Nanobody design against a DUF7674 domain-containing protein

The nanobody covers a largely helical surface of this DUF7674 domain-containing protein, where aromatic and acidic side chains lie between an acidic loop and the C-terminal tail. All structures and binding outcomes here are computed estimates, and none has been measured.

Target: MNNTLKEYLSYFFILSNEIEILLNEFEHEWGEDEDPPYIFLFSKVGKVIANNISYCDDKERLEIFSHIESGINSGDEYLSTAVATGLIEALVNTSDGNPELWDRIEDYLGTESKKYALAWKNFGQ

Starting nanobody: QVQLQESGGGLVQPGGSLRLSCAASGRISGIGYASWFRQAPGKEREFVAVAIWVFGLTFYADSVQGRFTVSRDDAKNTVYLQMNSLKPEDTAVYYCAIRARVGGSGFNLYWGQGTQVTVSS

Predicted complex (target, then binder):
């Protein structure tokens, strides 16, 4: 398991116990793989974040999306890709058909995070 | 409804080559990314490769780096895995997974049914 990505995800554990469970399940399924598909783990994490954002106050939302932006801007290619392709893609996909949820997410996205979110929103259109 | 069909597997000698295809049926308006996985009998599923066309990035497992190449043919909605310099340890069922948009709505992950690759003398 890549310790940089594990440490990054541990920030989100306070948001929901589901995220720690997802990490443990991923380690069980892929723990022997030298190159596990982190995009899939981060996609599941992004879905949990989207489903819980309505229970967060303004400060919590700012902190969550600041942490997401830091992942994009980390300089670690594996982390930034997992955030941009897994986590952010899942935020967009989970908000599909729910414009109120999308507006709440879009309002808090950092500059680089928003560029990736709009790319996912618009591909194949 | 989107269905994926893998093909191109078979029996090949060590050092040989195969090209796997993953053809999507149905109305796809775009492929965001595609992944290849493999599973040997009695073993856990293993990541092989991912191509993220939305951002132009491709990653390979260390065990296949330099030997395998992912590509696509957009006109045919088909993803390929070119496998060169095959080794007995590449023997597995190979699966494709595609994140695709259908008809301009949301997008989903689709899995193929698998194709057997056997590398043996």
């Amino acid at each position: 398991m890549n310790n940089t990505l594990k440490e990054y995800l541990s920030y989100f554990f306070i948001l929901s116990n589901e995220i720690e469970i997802l990490l443990n399940e991923f380690e069980h399924e892929w723990g022997e793989d030298e190159d596990p598909p982190y995009i899939f783990l981060f996609s599941k994490v992004g879905k949990v974040i989207a489903n819980n954002i309505s229970y967060c106050d303004d400060k919590e939302r700012l902190e969550i999306f600041s942490h997401i932006e830091s992942g994009i801007n980390s300089g670690d290619e594996y982390l930034s890709t997992a955030v941009a392709t897994g986590l952010i893609e899942a935020l967009v996909n989970t908000s599909d058909g729910n414009p109120e949820l999308w507006d709440r997410i879009e309002d808090y996205l950092g500059t680089e995070s928003k560029k990736y979110a709009l790319a996912w929103k618009n591909f194949g259109q | 409804q989107v269905q994926l069909q893998e093909s191109g597997g078979g029996l090949v000698q060590p050092g040989g080559s195969l090209r796997l295809s993953c053809a999507a049926s149905g109305r796809i308006s775009g492929i965001g990314y595609a992944s290849w996985f493999r599973q040997a009998p009695g073993k856990e599923r293993e990541f092989v490769a991912v191509a993220i066309w939305v951002f132009g990035l491709t990653f390979y497992a260390d065990s296949v780096q330099g030997r395998f190449t992912v590509s696509r043919d957009d006109a045919k909605n088909t993803v390929y895995l070119q496998m060169n310099s095959l080794k007995p340890e590449d023997t597995a069922v190979y699966y494709c997974a595609i994140r695709a948009r259908v008809g301009g709505s949301g997008f989903n992950l689709y899995w193929g049914q698998g194709t057997q690759v056997t590398v043996s003398s």

Numbering runs sequentially along each chain, not by an antibody scheme. Replacements are always in the binder, and the residues they contact are the target's. Each variant is compared with the current lead, initially the starting nanobody.

1. Problem: In CDR3, Arg101 hydrogen-bonds to the target's backbone at Trp120, Lys121 and Phe123, while Phe107 lies against Glu89, Trp120 and Phe123. Would replacing arginine 101 to tyrosine and phenylalanine 107 to histidine weaken predicted binding? Solution: Yes, greatly. No reliable complex emerges. Tyrosine probably cannot reproduce arginine's hydrogen bonds, though either replacement could be responsible.

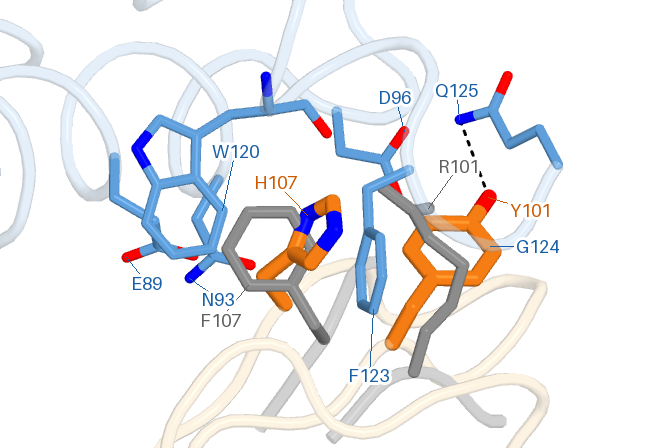
Arginine 101 to tyrosine and phenylalanine 107 to histidine near Glu89, Trp120 and Phe123, with old side chains gray, new ones orange and target residues blue. Dashes in these pictures mark polar contacts in a single prediction; the text counts only contacts that most of the models share.

2. Problem: CDR3's Arg99 forms a salt bridge with the target's Glu89; Val102 has no lasting contact. Is predicted binding lower or higher after arginine 99 to aspartate and valine 102 to aspartate? Solution: Higher, and this becomes the current lead. Asp99 puts like charge beside Glu89 and Asp102 makes no stable contact, so the contacts do not explain the gain.

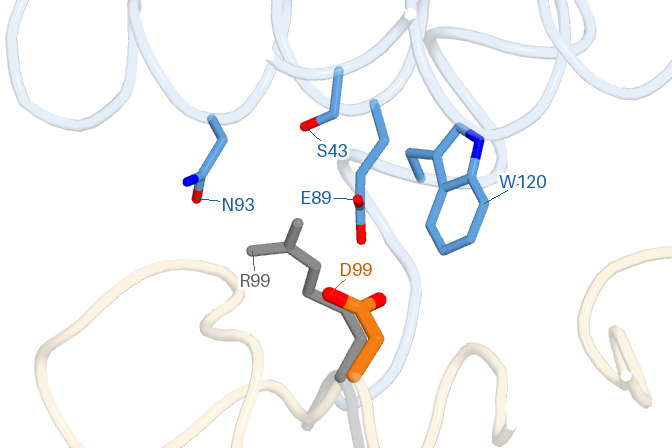
Arginine 99 to aspartate, with the target's Glu89 and Trp120.

3. Problem: The binder's Asp99 neighbours Glu89, and Phe107 touches Glu89, Trp120 and Phe123. In choosing what to keep, should we expect worse binding from aspartate 99 to tyrosine with phenylalanine 107 to arginine? Solution: No, about the same, so the lead stays. Tyr99 hydrogen-bonds to Glu89 and meets Trp120 and Phe123, while Arg107 forms a salt bridge with Asp96. These contacts may offset the lost phenyl ring.

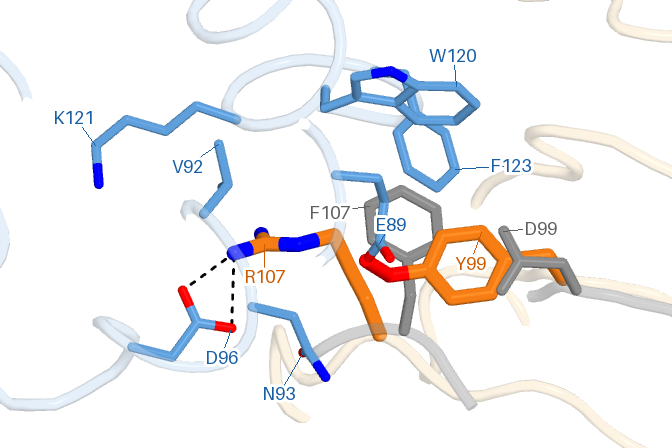
Aspartate 99 to tyrosine and phenylalanine 107 to arginine, with the target's Glu89, Asp96 and Trp120.

4. Problem: CDR1's Gly32 grazes the target's Trp120 and Phe123, which Phe107 also contacts. What affinity change is expected for glycine 32 to asparagine with phenylalanine 107 to leucine? Solution: A large decrease. Asn32 hydrogen-bonds to Glu89 and touches Trp120, but Leu107 moves to Ser43 and Lys47, and several backbone hydrogen bonds disappear. Leucine may fit the aromatic patch poorly.

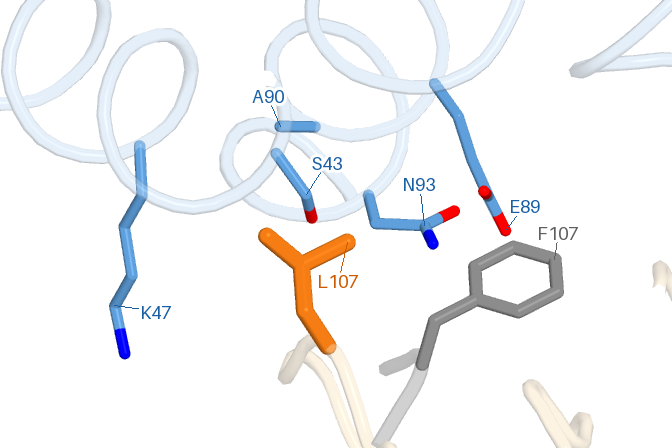
Phenylalanine 107 to leucine near the target's Ser43 and Lys47, with the old binder laid onto the new pose.

5. Problem: CDR1's Ile31 only brushes the target's Phe123, and CDR3's Gly106 skims Asn93 and Asp96. Would the variant with isoleucine 31 to aspartate and glycine 106 to arginine bind less well in the model? Solution: Yes, far less well, with no dependable pose. The loops may need Ile31's hydrophobic bulk or Gly106's flexibility.

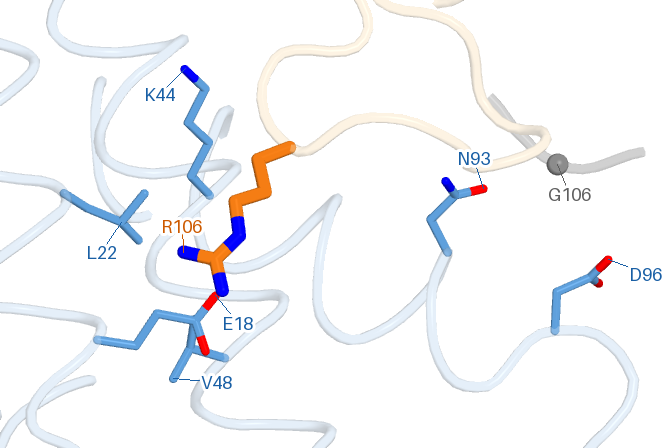
Glycine 106 to arginine near the target's Asn93 and Asp96, laid onto the earlier design's pose.

6. Problem: CDR2's Val50 hardly reaches the target's Ile39, while Phe107 rests on Trp120 and Phe123. Does predicted binding fall or rise after valine 50 to serine and phenylalanine 107 to leucine? Solution: It falls sharply. Ser50 has no lasting contact, and Leu107 settles against Ser43 and Glu89. Leucine again leaves the aromatic pair, a plausible shared cause.

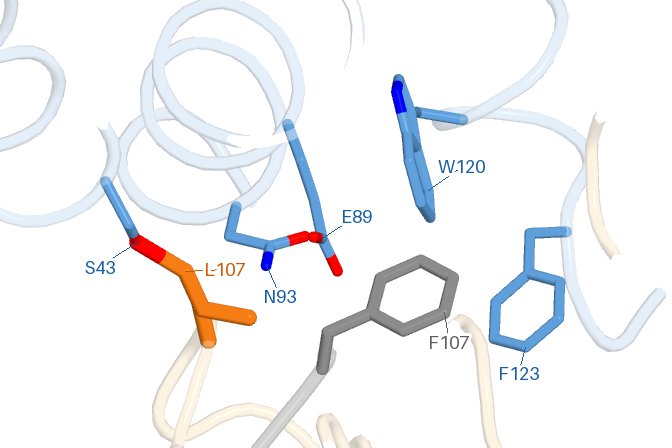
Phenylalanine 107 to leucine, with the target's Ser43, Glu89, Trp120 and Phe123.

7. Problem: CDR2's Phe55 nestles against the target's Ala84, Tyr116 and Trp120; Asp99 sits near Glu89. Before keeping phenylalanine 55 to alanine with aspartate 99 to tyrosine, should we expect worse binding? Solution: Yes, much worse, and no convincing complex forms. Tyr99 was tolerated in variant 3, so suspicion falls on removing Phe55's ring from its hydrophobic site.

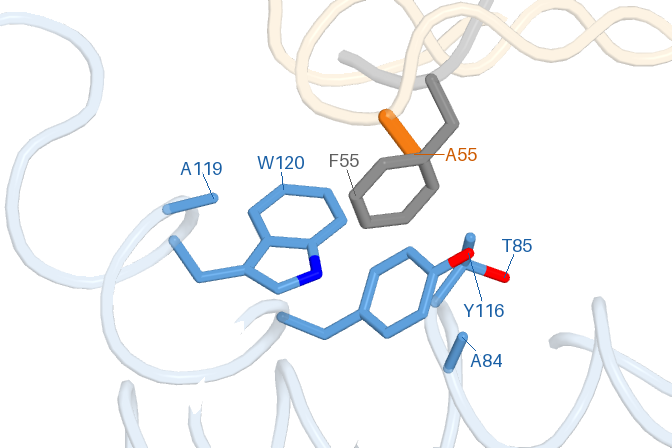
Phenylalanine 55 to alanine, with the target's Ala84, Tyr116 and Trp120.

8. Problem: The binder's Ile31 grazes Phe123, and CDR2's Ile52 rests on Thr85. How is affinity expected to change with isoleucine 31 to tyrosine and isoleucine 52 to leucine? Solution: It drops steeply, leaving no trustworthy pose. Both side chains remain largely hydrophobic, so shape may matter at either position.

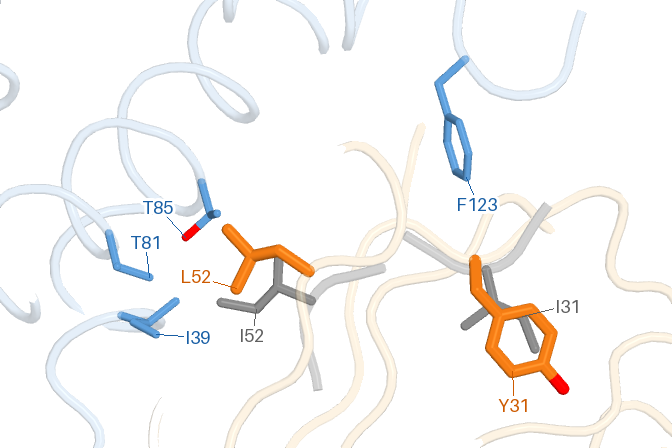
Isoleucine 31 to tyrosine and isoleucine 52 to leucine, with the target's Thr85 and Phe123.

9. Problem: CDR1's Tyr33 spans the target's Ile39, Phe40 and Thr85, and Ile52 also touches Thr85. Would tyrosine 33 to isoleucine with isoleucine 52 to threonine weaken predicted binding? Solution: Yes, greatly, and the binder shifts. Both new residues touch Thr85, but Ile33 trades Ile39 and Phe40 for Trp120. The smaller side chains probably fill this surface less well.

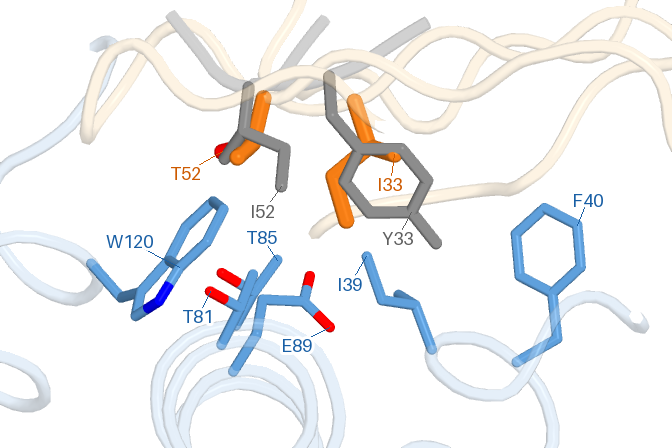
Tyrosine 33 to isoleucine and isoleucine 52 to threonine, with the target's Ile39, Phe40 and Thr85.

10. Problem: The binder's Gly32 skims Trp120 and Phe123, and CDR2's Leu57 brushes Thr81. Is computed binding lower or higher after glycine 32 to alanine and leucine 57 to glutamine? Solution: Higher, making this the current lead. Ala32 packs against both target rings, while Gln57 has no stable contact. The added methyl plausibly fills a small gap, though its effect is not isolated.

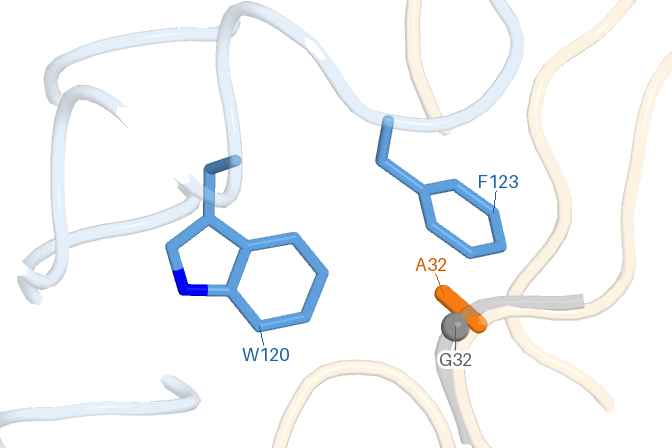
Glycine 32 to alanine, with the target's Trp120 and Phe123.

11. Problem: The binder's Tyr33 now touches Ile39, Thr85 and Trp120, and CDR3's Ser105 grazes Asp96. Weighing tyrosine 33 to methionine with serine 105 to glycine, should we expect worse binding? Solution: Yes, worse than the lead. Met33 keeps Ile39 and Thr85 but loses Trp120, as does Ala32; Gly105 still grazes Asp96. A flexible chain may support this region less well than a ring.

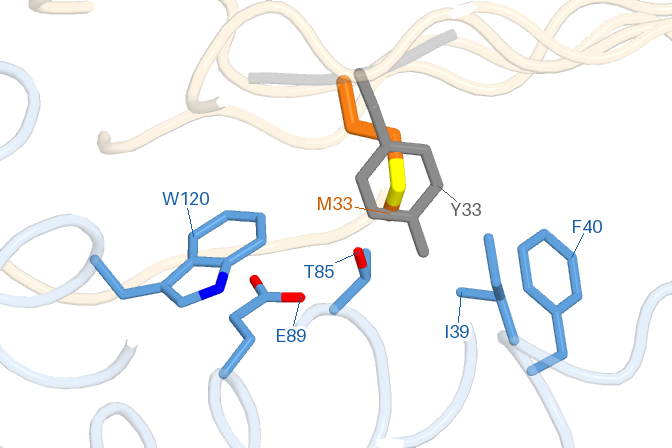
Tyrosine 33 to methionine, with the target's Ile39, Thr85 and Trp120.

12. Problem: The binder's Ala32 sits against Trp120 and Phe123, and Asp99 near Glu89. What affinity change is expected for alanine 32 to leucine with aspartate 99 to asparagine? Solution: A large decrease, without a reliable pose. Asparagine removes a like-charge pairing, but leucine may overfill the space beside the target's rings.

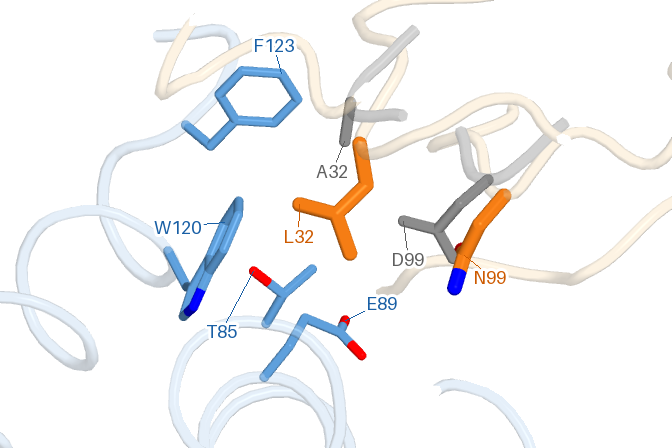
Alanine 32 to leucine and aspartate 99 to asparagine, with the target's Glu89, Trp120 and Phe123.

13. Problem: The binder's Ile31 lightly touches Phe123, which Ala32 contacts along with Trp120. Would the variant with isoleucine 31 to leucine and alanine 32 to leucine bind less well in the model? Solution: Yes, far less well, and its placement is uncertain. Asparagine and leucine at position 32 both accompany large losses, suggesting a size limit.

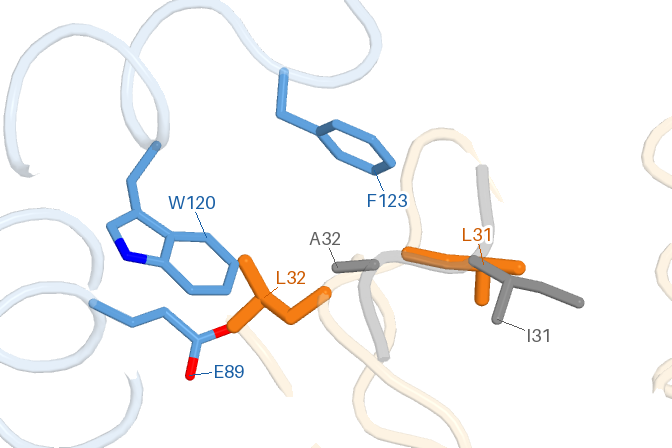
Isoleucine 31 to leucine and alanine 32 to leucine near the target's Trp120 and Phe123, laid onto the earlier design's pose.

14. Problem: The binder's Arg101 hydrogen-bonds to the backbone of Lys121 and Phe123; Phe107 touches Glu89, Asn93, Trp120 and Phe123. Is predicted binding lower or higher after arginine 101 to leucine and phenylalanine 107 to tyrosine? Solution: Much lower, with no credible complex. Leucine's side chain cannot donate hydrogen bonds, though tyrosine may also contribute.

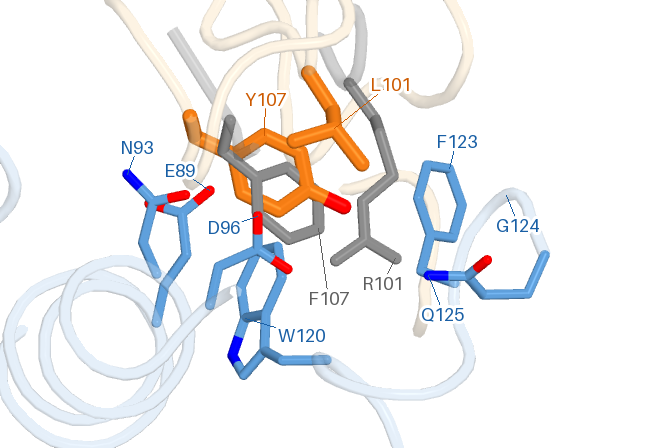
Arginine 101 to leucine and phenylalanine 107 to tyrosine near the target's Trp120 and Phe123, laid onto the earlier design's pose.

15. Problem: The binder's Gly106 skims Asn93 and Asp96, beside Phe107 on the aromatic pair. In deciding whether to keep glycine 106 to alanine with phenylalanine 107 to tyrosine, should we expect worse binding? Solution: Yes, far worse. Yet Ala106 makes the same light contacts, and Tyr107 keeps most of phenylalanine's while adding a hydrogen bond to Trp120's backbone. The contacts leave this loss unexplained.

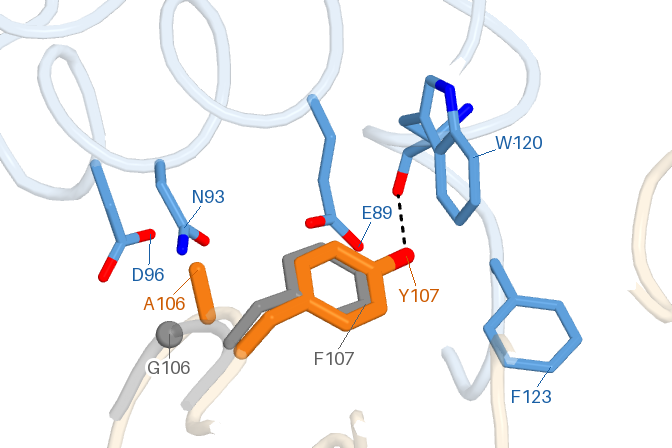
Glycine 106 to alanine and phenylalanine 107 to tyrosine, with the target's Asn93, Asp96 and Trp120.

16. Problem: The binder's Ile31 brushes Phe123, and Arg101 reaches the backbone of Lys121 and Phe123. What is the expected affinity change for isoleucine 31 to aspartate with arginine 101 to threonine? Solution: A large decrease, with no settled pose. Threonine is probably too short to reach that backbone, but Asp31 also accompanied a large loss in variant 5.

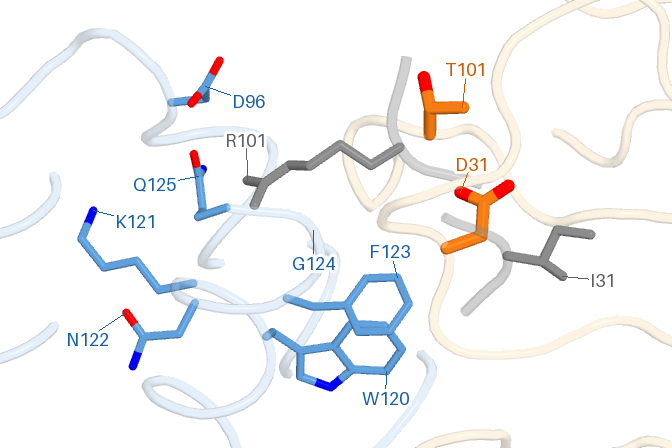
Isoleucine 31 to aspartate and arginine 101 to threonine near the target's Lys121 and Phe123, laid onto the earlier design's pose.

17. Problem: CDR1's Ser35 just reaches the target's Phe40, and CDR2's Val54 lies against Trp120 and Phe123. Would serine 35 to aspartate with valine 54 to proline weaken predicted binding? Solution: No, it strengthens it, and this becomes the current lead. Asp35 packs against Phe40, Pro54 keeps both aromatic contacts, and Phe55 gains Ala119. Proline may stiffen CDR2 in a useful shape, though either replacement could supply the gain.

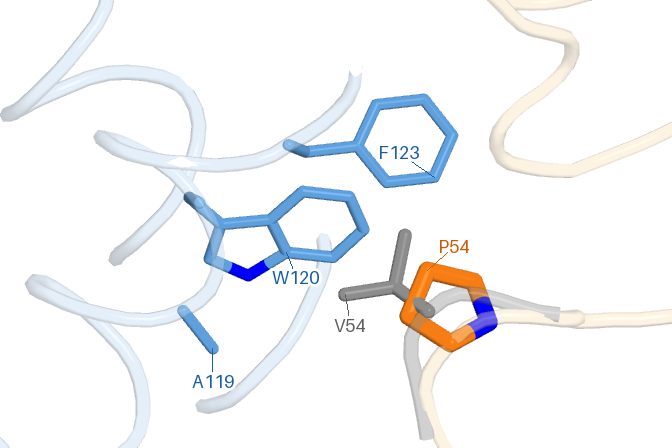
Valine 54 to proline, with the target's Ala119, Trp120 and Phe123.

Variant 17 is the best overall, combining the replacements from variants 2, 10 and 17. Its interface is confidently modelled, and it is predicted to bind far better than the starting nanobody.

Final nanobody: QVQLQESGGGLVQPGGSLRLSCAASGRISGIAYADWFRQAPGKEREFVAVAIWPFGQTFYADSVQGRFTVSRDDAKNTVYLQMNSLKPEDTAVYYCAIDARDGGSGFNLYWGQGTQVTVSS

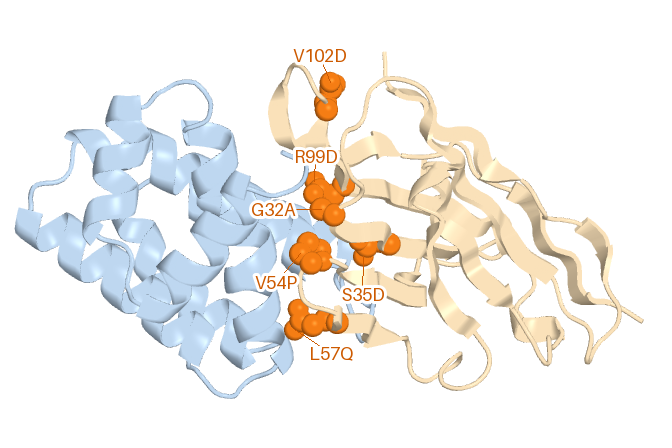
The whole final complex, with the target pale blue, the binder pale orange and side chains that differ from the start as orange spheres.

The predictions favor close hydrophobic packing around the target's Trp120 and Phe123, supplied by the binder's small Ala32, compact Pro54 and aromatic Phe55 and Phe107. They also favor arginine at binder position 101, donating hydrogen bonds to the backbone near the target's C-terminus. The binder's Tyr33 and Ile52 cover the target's Ile39 region, while framework Phe37 and Trp111 meet Phe40. Acidic residues at binder positions 35, 99 and 102 are accommodated, and a salt bridge to the target's Glu89 appears dispensable.

Because replacements came in pairs, the cautions are inferences. The predictions argue against anything larger than alanine at binder position 32, losing the rings at 33 or 55, and replacing Ile31, Ile52, Arg101 or Gly106. Phe107 is best kept too, since only arginine, paired with Tyr99, replaces it without a predicted loss.